Side-chain changes in a minibinder against an OmpR/PhoB-type domain-containing protein

The target was an OmpR/PhoB-type domain-containing protein from Phytobacter massiliensis.

Target sequence: MKLYGYFILPYTQFELSHRQLVNIERSMATRRTVRTVMADVYFRVLLYIVQNADKDIIRDDEIVATVWGPNAPEKIFRELNSIVDDLRIMLAPIGVDNYPLITRVGNEGYKIKSDMIEPLYSQSPACAA

Starting binder sequence: NSFMSLDELREEVEKNGSPEAQEAFNVFRDILFADDEDDEEDEKDRAELLEKVLFRIQFLLKRNR

In silico complex, binder last:
């Protein structure tokens, strides 16, 4: 059983090996895969947030250290905020503001609604005898 | 094995599926039986889309239990 990615409700499949977001609602409506291939920084920020979705606060200094390294300059925190804003847009369905999914917590970090995040596995566990 | 037949999937969606799961299954069926004659690359894209829609159906069935 291998972690393929995550469902990010309501409509997004976050696929790890392809580093992409698939809008499954639009893909079904158009009968073609509607996807955004993610630049490395965007992918790594989203992955960290999703992997830490159970935390009350996903600290911005932890995200910065993981994605940019432990000695990242202070200006990187402004870039992180811009990236998270862009991620909110990329995760939003058409015509719906996805504001509640990822929220800023004070000046310390972010929170993501963990009940909107579910792992996706490529094999059924029941295959094992 | 770990994959349901089309009939088994249909039955599971009919028995336990939310309206959302039923809609996804209808789309899955329509894509599966579409008569696309033109392009081998379109067939590969269709197969990949079918897999993604199948993951969606299975996810919706798990959530609706």
């Amino acid at each position: 059983m291998k972690l393929y990615g995550y469902f990010i409700l309501p409509y997004t499949q976050f696929e790890l090996s392809h580093r992409q977001l698939v809008n499954i609602e639009r893909s079904m409506a158009t009968r073609r895969t509607v996807r955004t291939v993610m630049a490395d920084v965007y992918f790594r920020v989203l992955l960290y947030i999703v992997q830490n979705a159970d935390k009350d606060i996903i600290r911005d200094d932890e995200i910065v250290a993981t994605v940019w390294g432990p000695n990242a300059p202070e200006k990187i925190f402004r870039e992180l905020n811009s990236i998270v804003d862009d991620l909110r847009i990329m995760l939003a369905p058409i015509g719906v503001d996805n504001y509640p999914l990822i929220t800023r917590v004070g000046n310390e970090g972010y929170k993501i609604k963990s009940d909107m995040i579910e792992p996706l596995y490529s094999q059924s566990p029941a295959c094992a005898a | 094995n770990s994959f349901m037949s089309l009939d088994e999937l249909r039955e599971e969606v009919e028995k336990n599926g939310s309206p959302e799961a039923q809609e996804a299954f209808n789309v899955f069926r329509d894509i599966l039986f579409a008569d696309d004659e033109d392009d081998e690359e379109d067939e590969k894209d269709r197969a990949e889309l079918l897999e993604k829609v199948l993951f969606r159906i299975q996810f919706l069935l798990k959530r609706n239990r």

All structures and effects on binding were a prediction model's estimates, presumably reasonable but never measured.

In round 1, the binder changes Ala24Leu + Leu49Glu + Phe59Ile ranked far lower than the starting design. On binder helix 3, Leu49 had rested against target Ser27, Arg31 and Arg32, and Phe59 against target Phe7, Leu9 and Glu118. Ala24, on helix 2, had grazed target Met28. The variant could not be placed reliably, and no single change could be blamed.

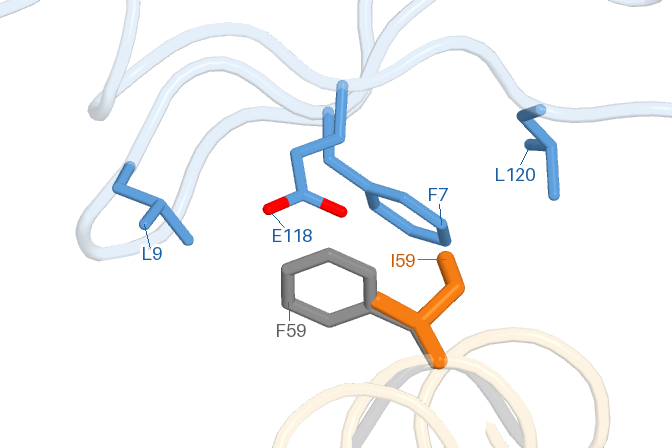
Phe59Ile overlaid on the earlier pose, with the old side chain gray, the new one orange, and target Phe7, Leu9, Glu118 and Leu120 blue. These views use one predicted model apiece and draw its polar contacts as dashes; the text goes by what most predictions agree on, which may be fewer bonds.

Asp30Val, in round 2, underperformed in silico. Valine at this helix 2 position still touched target Arg31 but could not replace the aspartate's salt bridge to it. That charge pairing probably mattered, since a new bridge from binder Lys62 to target Glu118 did not compensate.

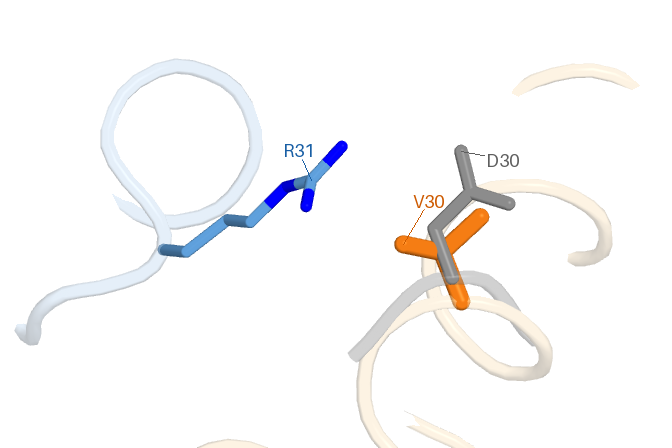
Asp30Val beside target Arg31.

Round 3 tried Ile31Leu + Leu49Arg + Arg56Gln, and predicted binding was far weaker. Binder Ile31, on helix 2, had touched target Arg31, while Arg56, on helix 3, had lain against target Ile24 and hydrogen-bonded to the backbone of target Pro10. No dependable complex emerged to show what became of these contacts.

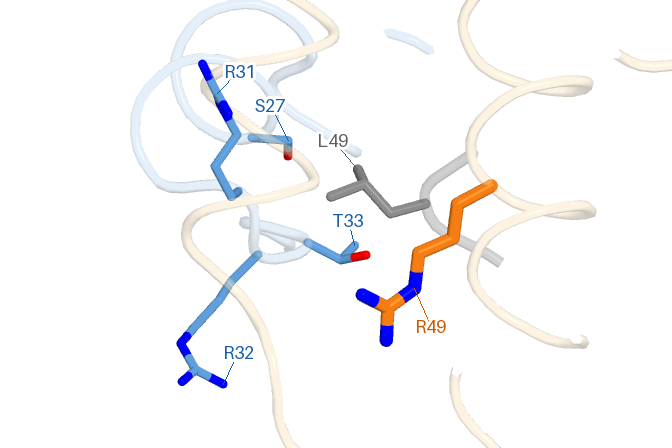
Leu49Arg overlaid on the earlier pose, with target Ser27, Arg31, Arg32 and Thr33.

In round 4, Leu49Lys alone made the design much less likely to bind, by the model. This one change was enough to leave the binder's placement uncertain. Leucine plausibly suited the hydrocarbon stems of target Arg31 and Arg32, whereas lysine brought a charge that is costly to bury.

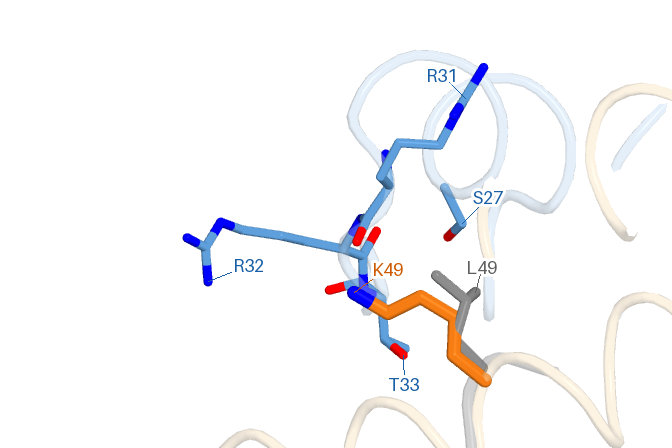
Leu49Lys overlaid on the earlier pose, near target Ser27, Arg31, Arg32 and Thr33.

Glu48Tyr + Leu49Glu + Arg56Met ranked far lower in round 5. Binder Glu48, on helix 3, had only brushed target Arg35, and methionine could not reproduce the side-chain hydrogen bonding of Arg56. The loss of Leu49 was again suspect, but the model found no convincing arrangement to inspect.

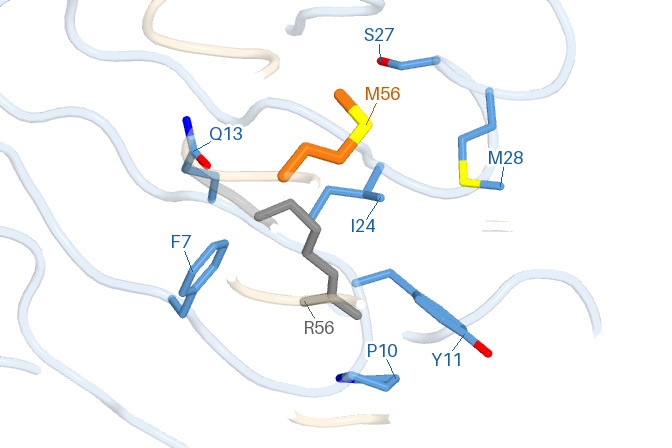
Arg56Met among target Phe7, Pro10, Ile24 and Met28.

In round 6, Met4Leu + Phe55Met + Arg56Tyr greatly outperformed the starting design in silico and became the running best. Binder Tyr56 gave up the hydrogen bond to target Pro10 and lay against target Phe7, Ile24 and Met28, a nonpolar patch well suited to an aromatic ring. Neighboring Met55 kept contact with target Tyr4 but not Ser122, and binder Lys52 gained a backbone hydrogen bond to target Gln13. Binder position 4, in a loop, had no stable contact before or after. The tyrosine offered the likeliest explanation, although it was never tested alone.

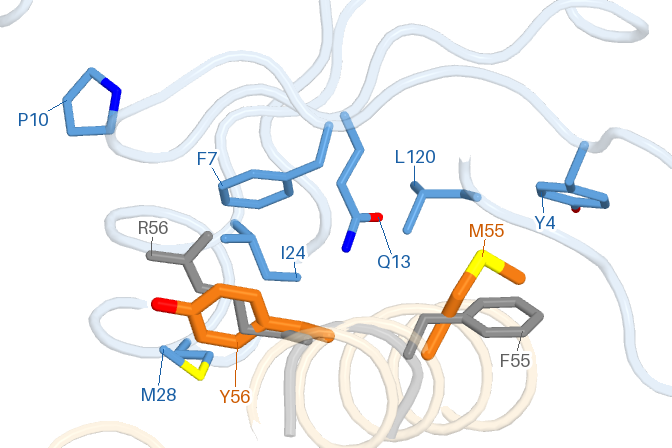
Arg56Tyr and Phe55Met with target Tyr4, Phe7, Pro10, Ile24 and Met28.

Arg63Val was predicted to be harmless in round 7, but brought no gain and was not kept. It removed a salt bridge between the end of binder helix 3 and target Glu118, suggesting that this pairing was dispensable.

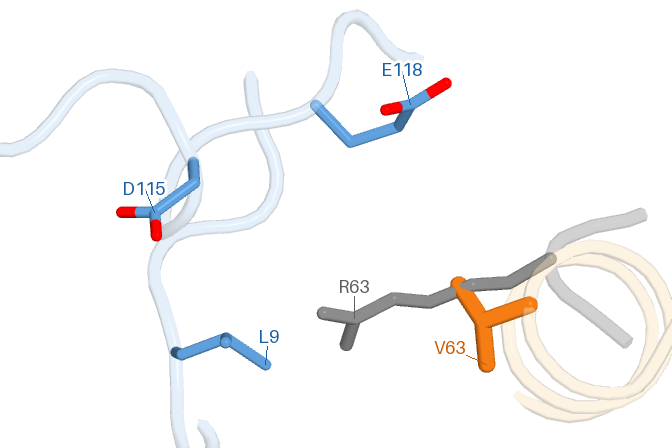
Arg63Val near target Leu9, Asp115 and Glu118.

With Asp42Asn + Leu49Glu + Arg63Lys, in round 8, predicted binding was much weaker. Binder Glu49 sat against target Ser27, Arg31 and Arg32 and hydrogen-bonded to target Thr33. Binder position 42 made no lasting contact, and Lys63 lost the bridge that had just appeared dispensable. Suspicion therefore fell on Glu49: even a charge complementary to the target arginines seemed a poor substitute for nonpolar packing.

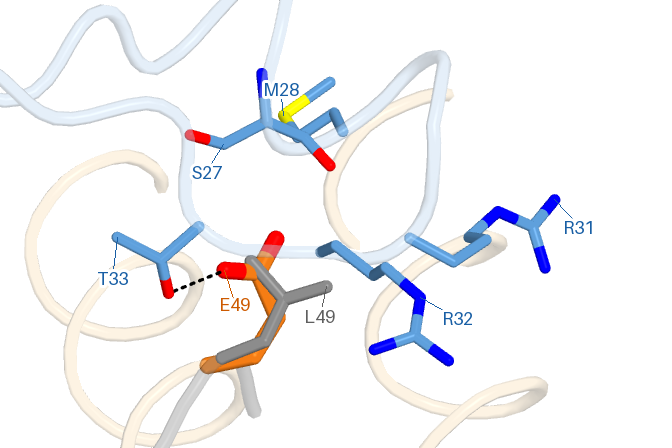
Leu49Glu with target Ser27, Arg31, Arg32 and Thr33.

Round 9 introduced Val27Ile + Asp30Glu + Tyr56Ile, which was predicted to be very harmful. Binder Val27, on helix 2, had fitted against target Met28 and Arg31. Larger side chains at binder positions 27 and 30 may have disturbed that fit, or isoleucine may have covered the nonpolar patch less well than Tyr56. No trustworthy complex was available to distinguish these possibilities.

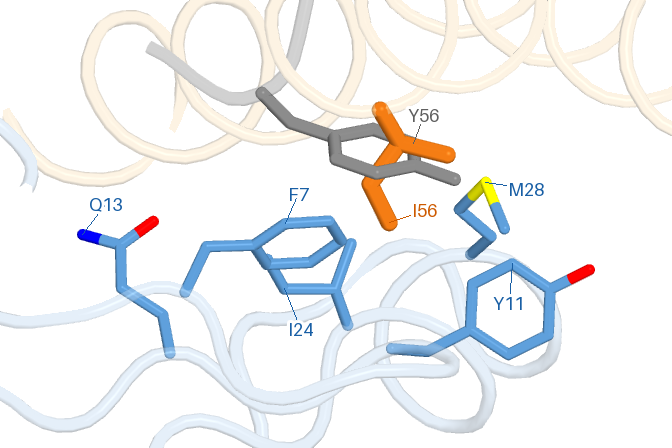
Tyr56Ile among target Phe7, Ile24 and Met28.

Glu8Phe + Leu49Phe + Phe59Trp ranked lower than the running best in round 10. Binder Phe49 kept the leucine's contacts and also reached target Ser27 and Met28, while Trp59 added contact with target Leu9 and a hydrogen bond to target Glu118. Position 8, on binder helix 1, remained out of steady contact. The added contacts did not explain the decline.

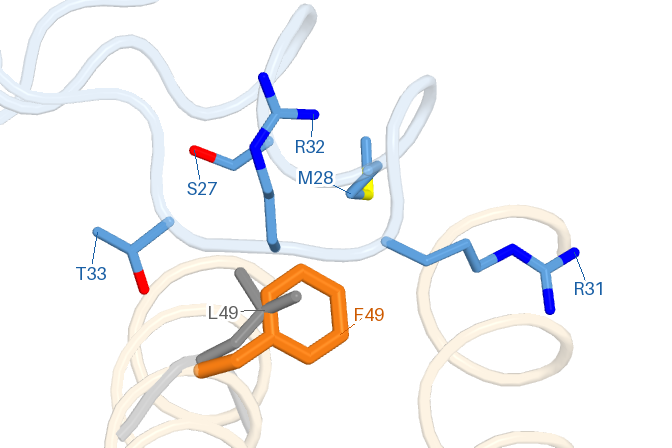
Leu49Phe beside target Ser27, Met28, Arg31 and Arg32.

In round 11, Asn1His left predicted binding essentially unchanged and was not retained. At the binder's N-terminus, histidine merely skimmed target Ala128 and Ala129, where asparagine had had no regular partner.

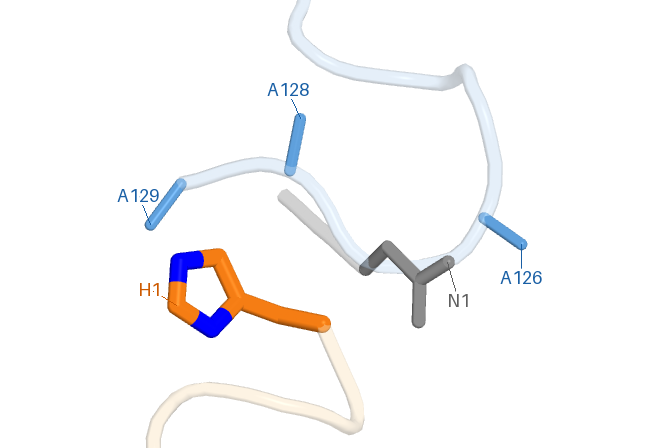
Asn1His near target Ala126, Ala128 and Ala129, with the old binder overlaid on the new pose.

Lys52Gly ranked higher in round 12 and was carried into the running best. The lysine, on binder helix 3, had formed a salt bridge with target Glu15 and touched target Val22 and Thr33, but it also lay close to the like charge of target Arg35. Glycine kept only the backbone hydrogen bond to target Gln13. Elsewhere, binder Asp45 gained a salt bridge to target Arg35, and binder Glu48 and Glu51 met target His18 and Tyr4, respectively. Removing bulk and repulsion may have let the helix settle more favorably, outweighing glycine's usual cost to helix stability.

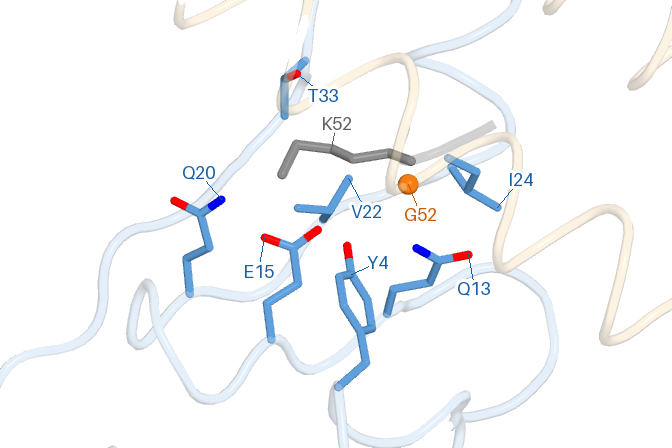
Lys52Gly with target Gln13, Glu15, Val22 and Thr33.

By the model, the round 13 variant, Ala24Asp + Met55Tyr + Phe59Val, was far less likely to bind. Binder Ala24 had contacted target Met28, Met55 target Tyr4 and Ser122, and Phe59 target Phe7 and Glu118. The variant's position was unresolved, so a charge beside the target methionine, added bulk at 55 and the lost ring at 59 all remained possible causes.

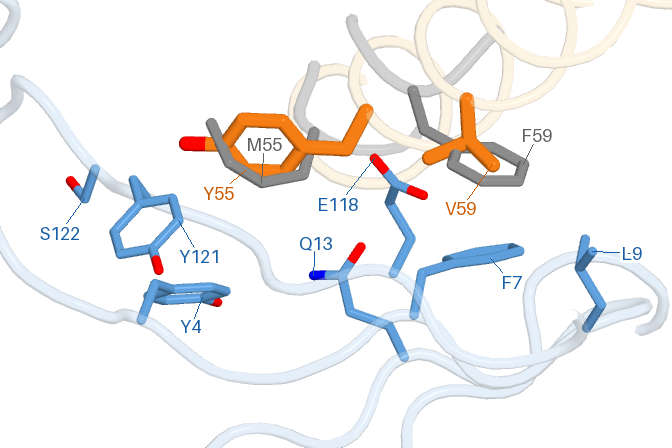
Met55Tyr and Phe59Val with target Tyr4, Phe7, Glu118 and Ser122.

Ser2Asn + Leu49Phe + Phe59Trp ranked about level with the running best in round 14 and was set aside. Binder Asn2 lost the serine's hydrogen bond to target Gln123. Phe49 added target Met28 to its contacts, and Trp59 reached target Leu9 and Leu120 and hydrogen-bonded to target Glu118. The aromatic pair thus appeared tolerable here. The contrast with round 10 could have reflected either the accompanying changes or the presence of Gly52.

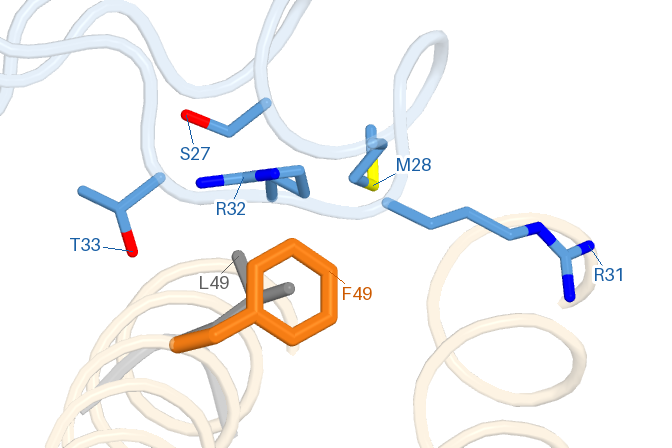
Leu49Phe among target Ser27, Met28, Arg31, Arg32 and Thr33.

In round 15, Gln58Leu was neutral in silico and was not adopted. A marginal contact between binder helix 3 and target Tyr121 disappeared. Binder Ser2 also lost its hydrogen bond to target Gln123, and Lys62 its packing against target Glu118, suggesting that neither interaction was essential.

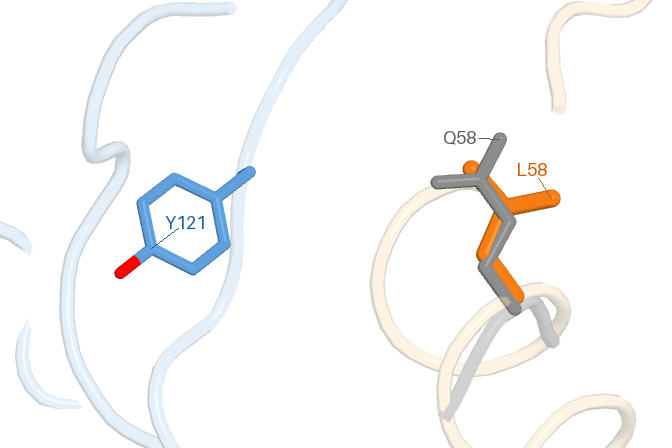
Gln58Leu near target Tyr121.

Round 16 combined Ala24Tyr + Val53Thr + Lys62Gln, which underperformed by a wide margin in silico. Binder positions 24 and 53 still touched target Met28, but Tyr56 no longer did, and Gln62 lost the lysine's salt bridge to target Glu118. Crowding and added polarity around the target methionine may have been responsible, as may the missing bridge. A new hydrogen bond from binder Asp45 to target Thr33 did not offset the losses.

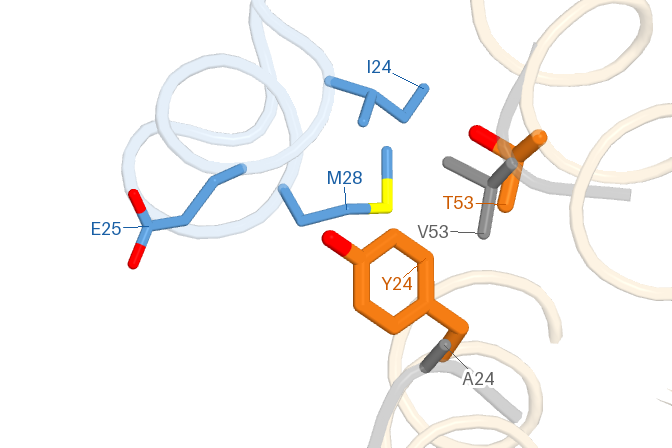
Ala24Tyr and Val53Thr with target Ile24, Glu25 and Met28.

In round 17, Ala24Glu + Phe59His + Arg63Lys was predicted to be strongly harmful. Binder Glu24 placed a charge against target Met28, and the more polar His59 kept target Phe7 but exchanged target Glu118 for Leu120. Binder position 63 remained peripheral. Polarity at the two formerly nonpolar positions was a plausible cause, though their effects were not separated.

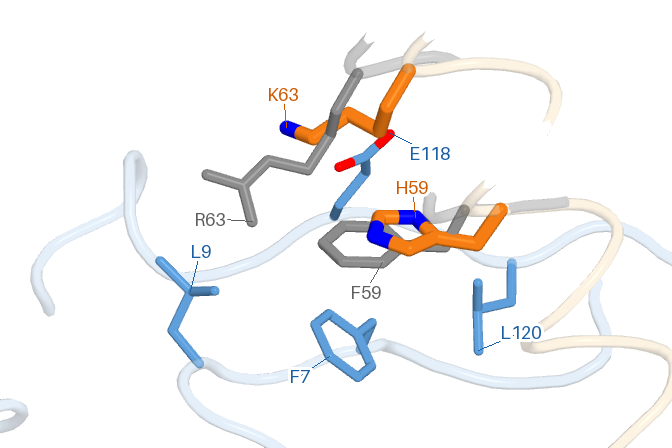
Phe59His and Arg63Lys with target Phe7, Leu9, Glu118 and Leu120.

The best design overall came from round 12. It carried Met4Leu + Lys52Gly + Phe55Met + Arg56Tyr, ranked far higher than the start and had a confidently predicted interface.

Final binder sequence: NSFLSLDELREEVEKNGSPEAQEAFNVFRDILFADDEDDEEDEKDRAELLEGVLMYIQFLLKRNR

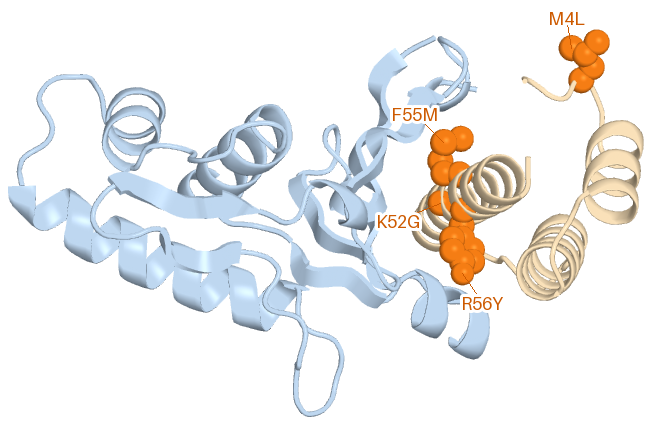
The final complex, with the target pale blue, the binder pale orange and the side chains that differ from the start as orange spheres.

The predictions favored an interface carried by binder helix 3 with support from helix 2. Its core comprised a nonpolar residue at 49 against target Ser27, Arg31 and Arg32, tyrosine at 56 over target Phe7, Ile24 and Met28, and a hydrophobic aromatic ring at 59 beside target Phe7. Glycine was preferred to lysine at 52, Met55 lay against target Tyr4, and the small nonpolar Ala24, Val27 and Val53 surrounded target Met28. Binder Asp30 paired with target Arg31, Asp45 and Glu48 with target Arg35, and Lys62 with target Glu118.

Single changes argued against lysine at binder position 49 and valine in place of Asp30. Less directly, combined changes argued against any charge at 49, bulky or charged residues at 24, and smaller or more polar replacements for Tyr56 and Phe59. Enlarging positions 49 and 59 together added contacts without a predicted benefit.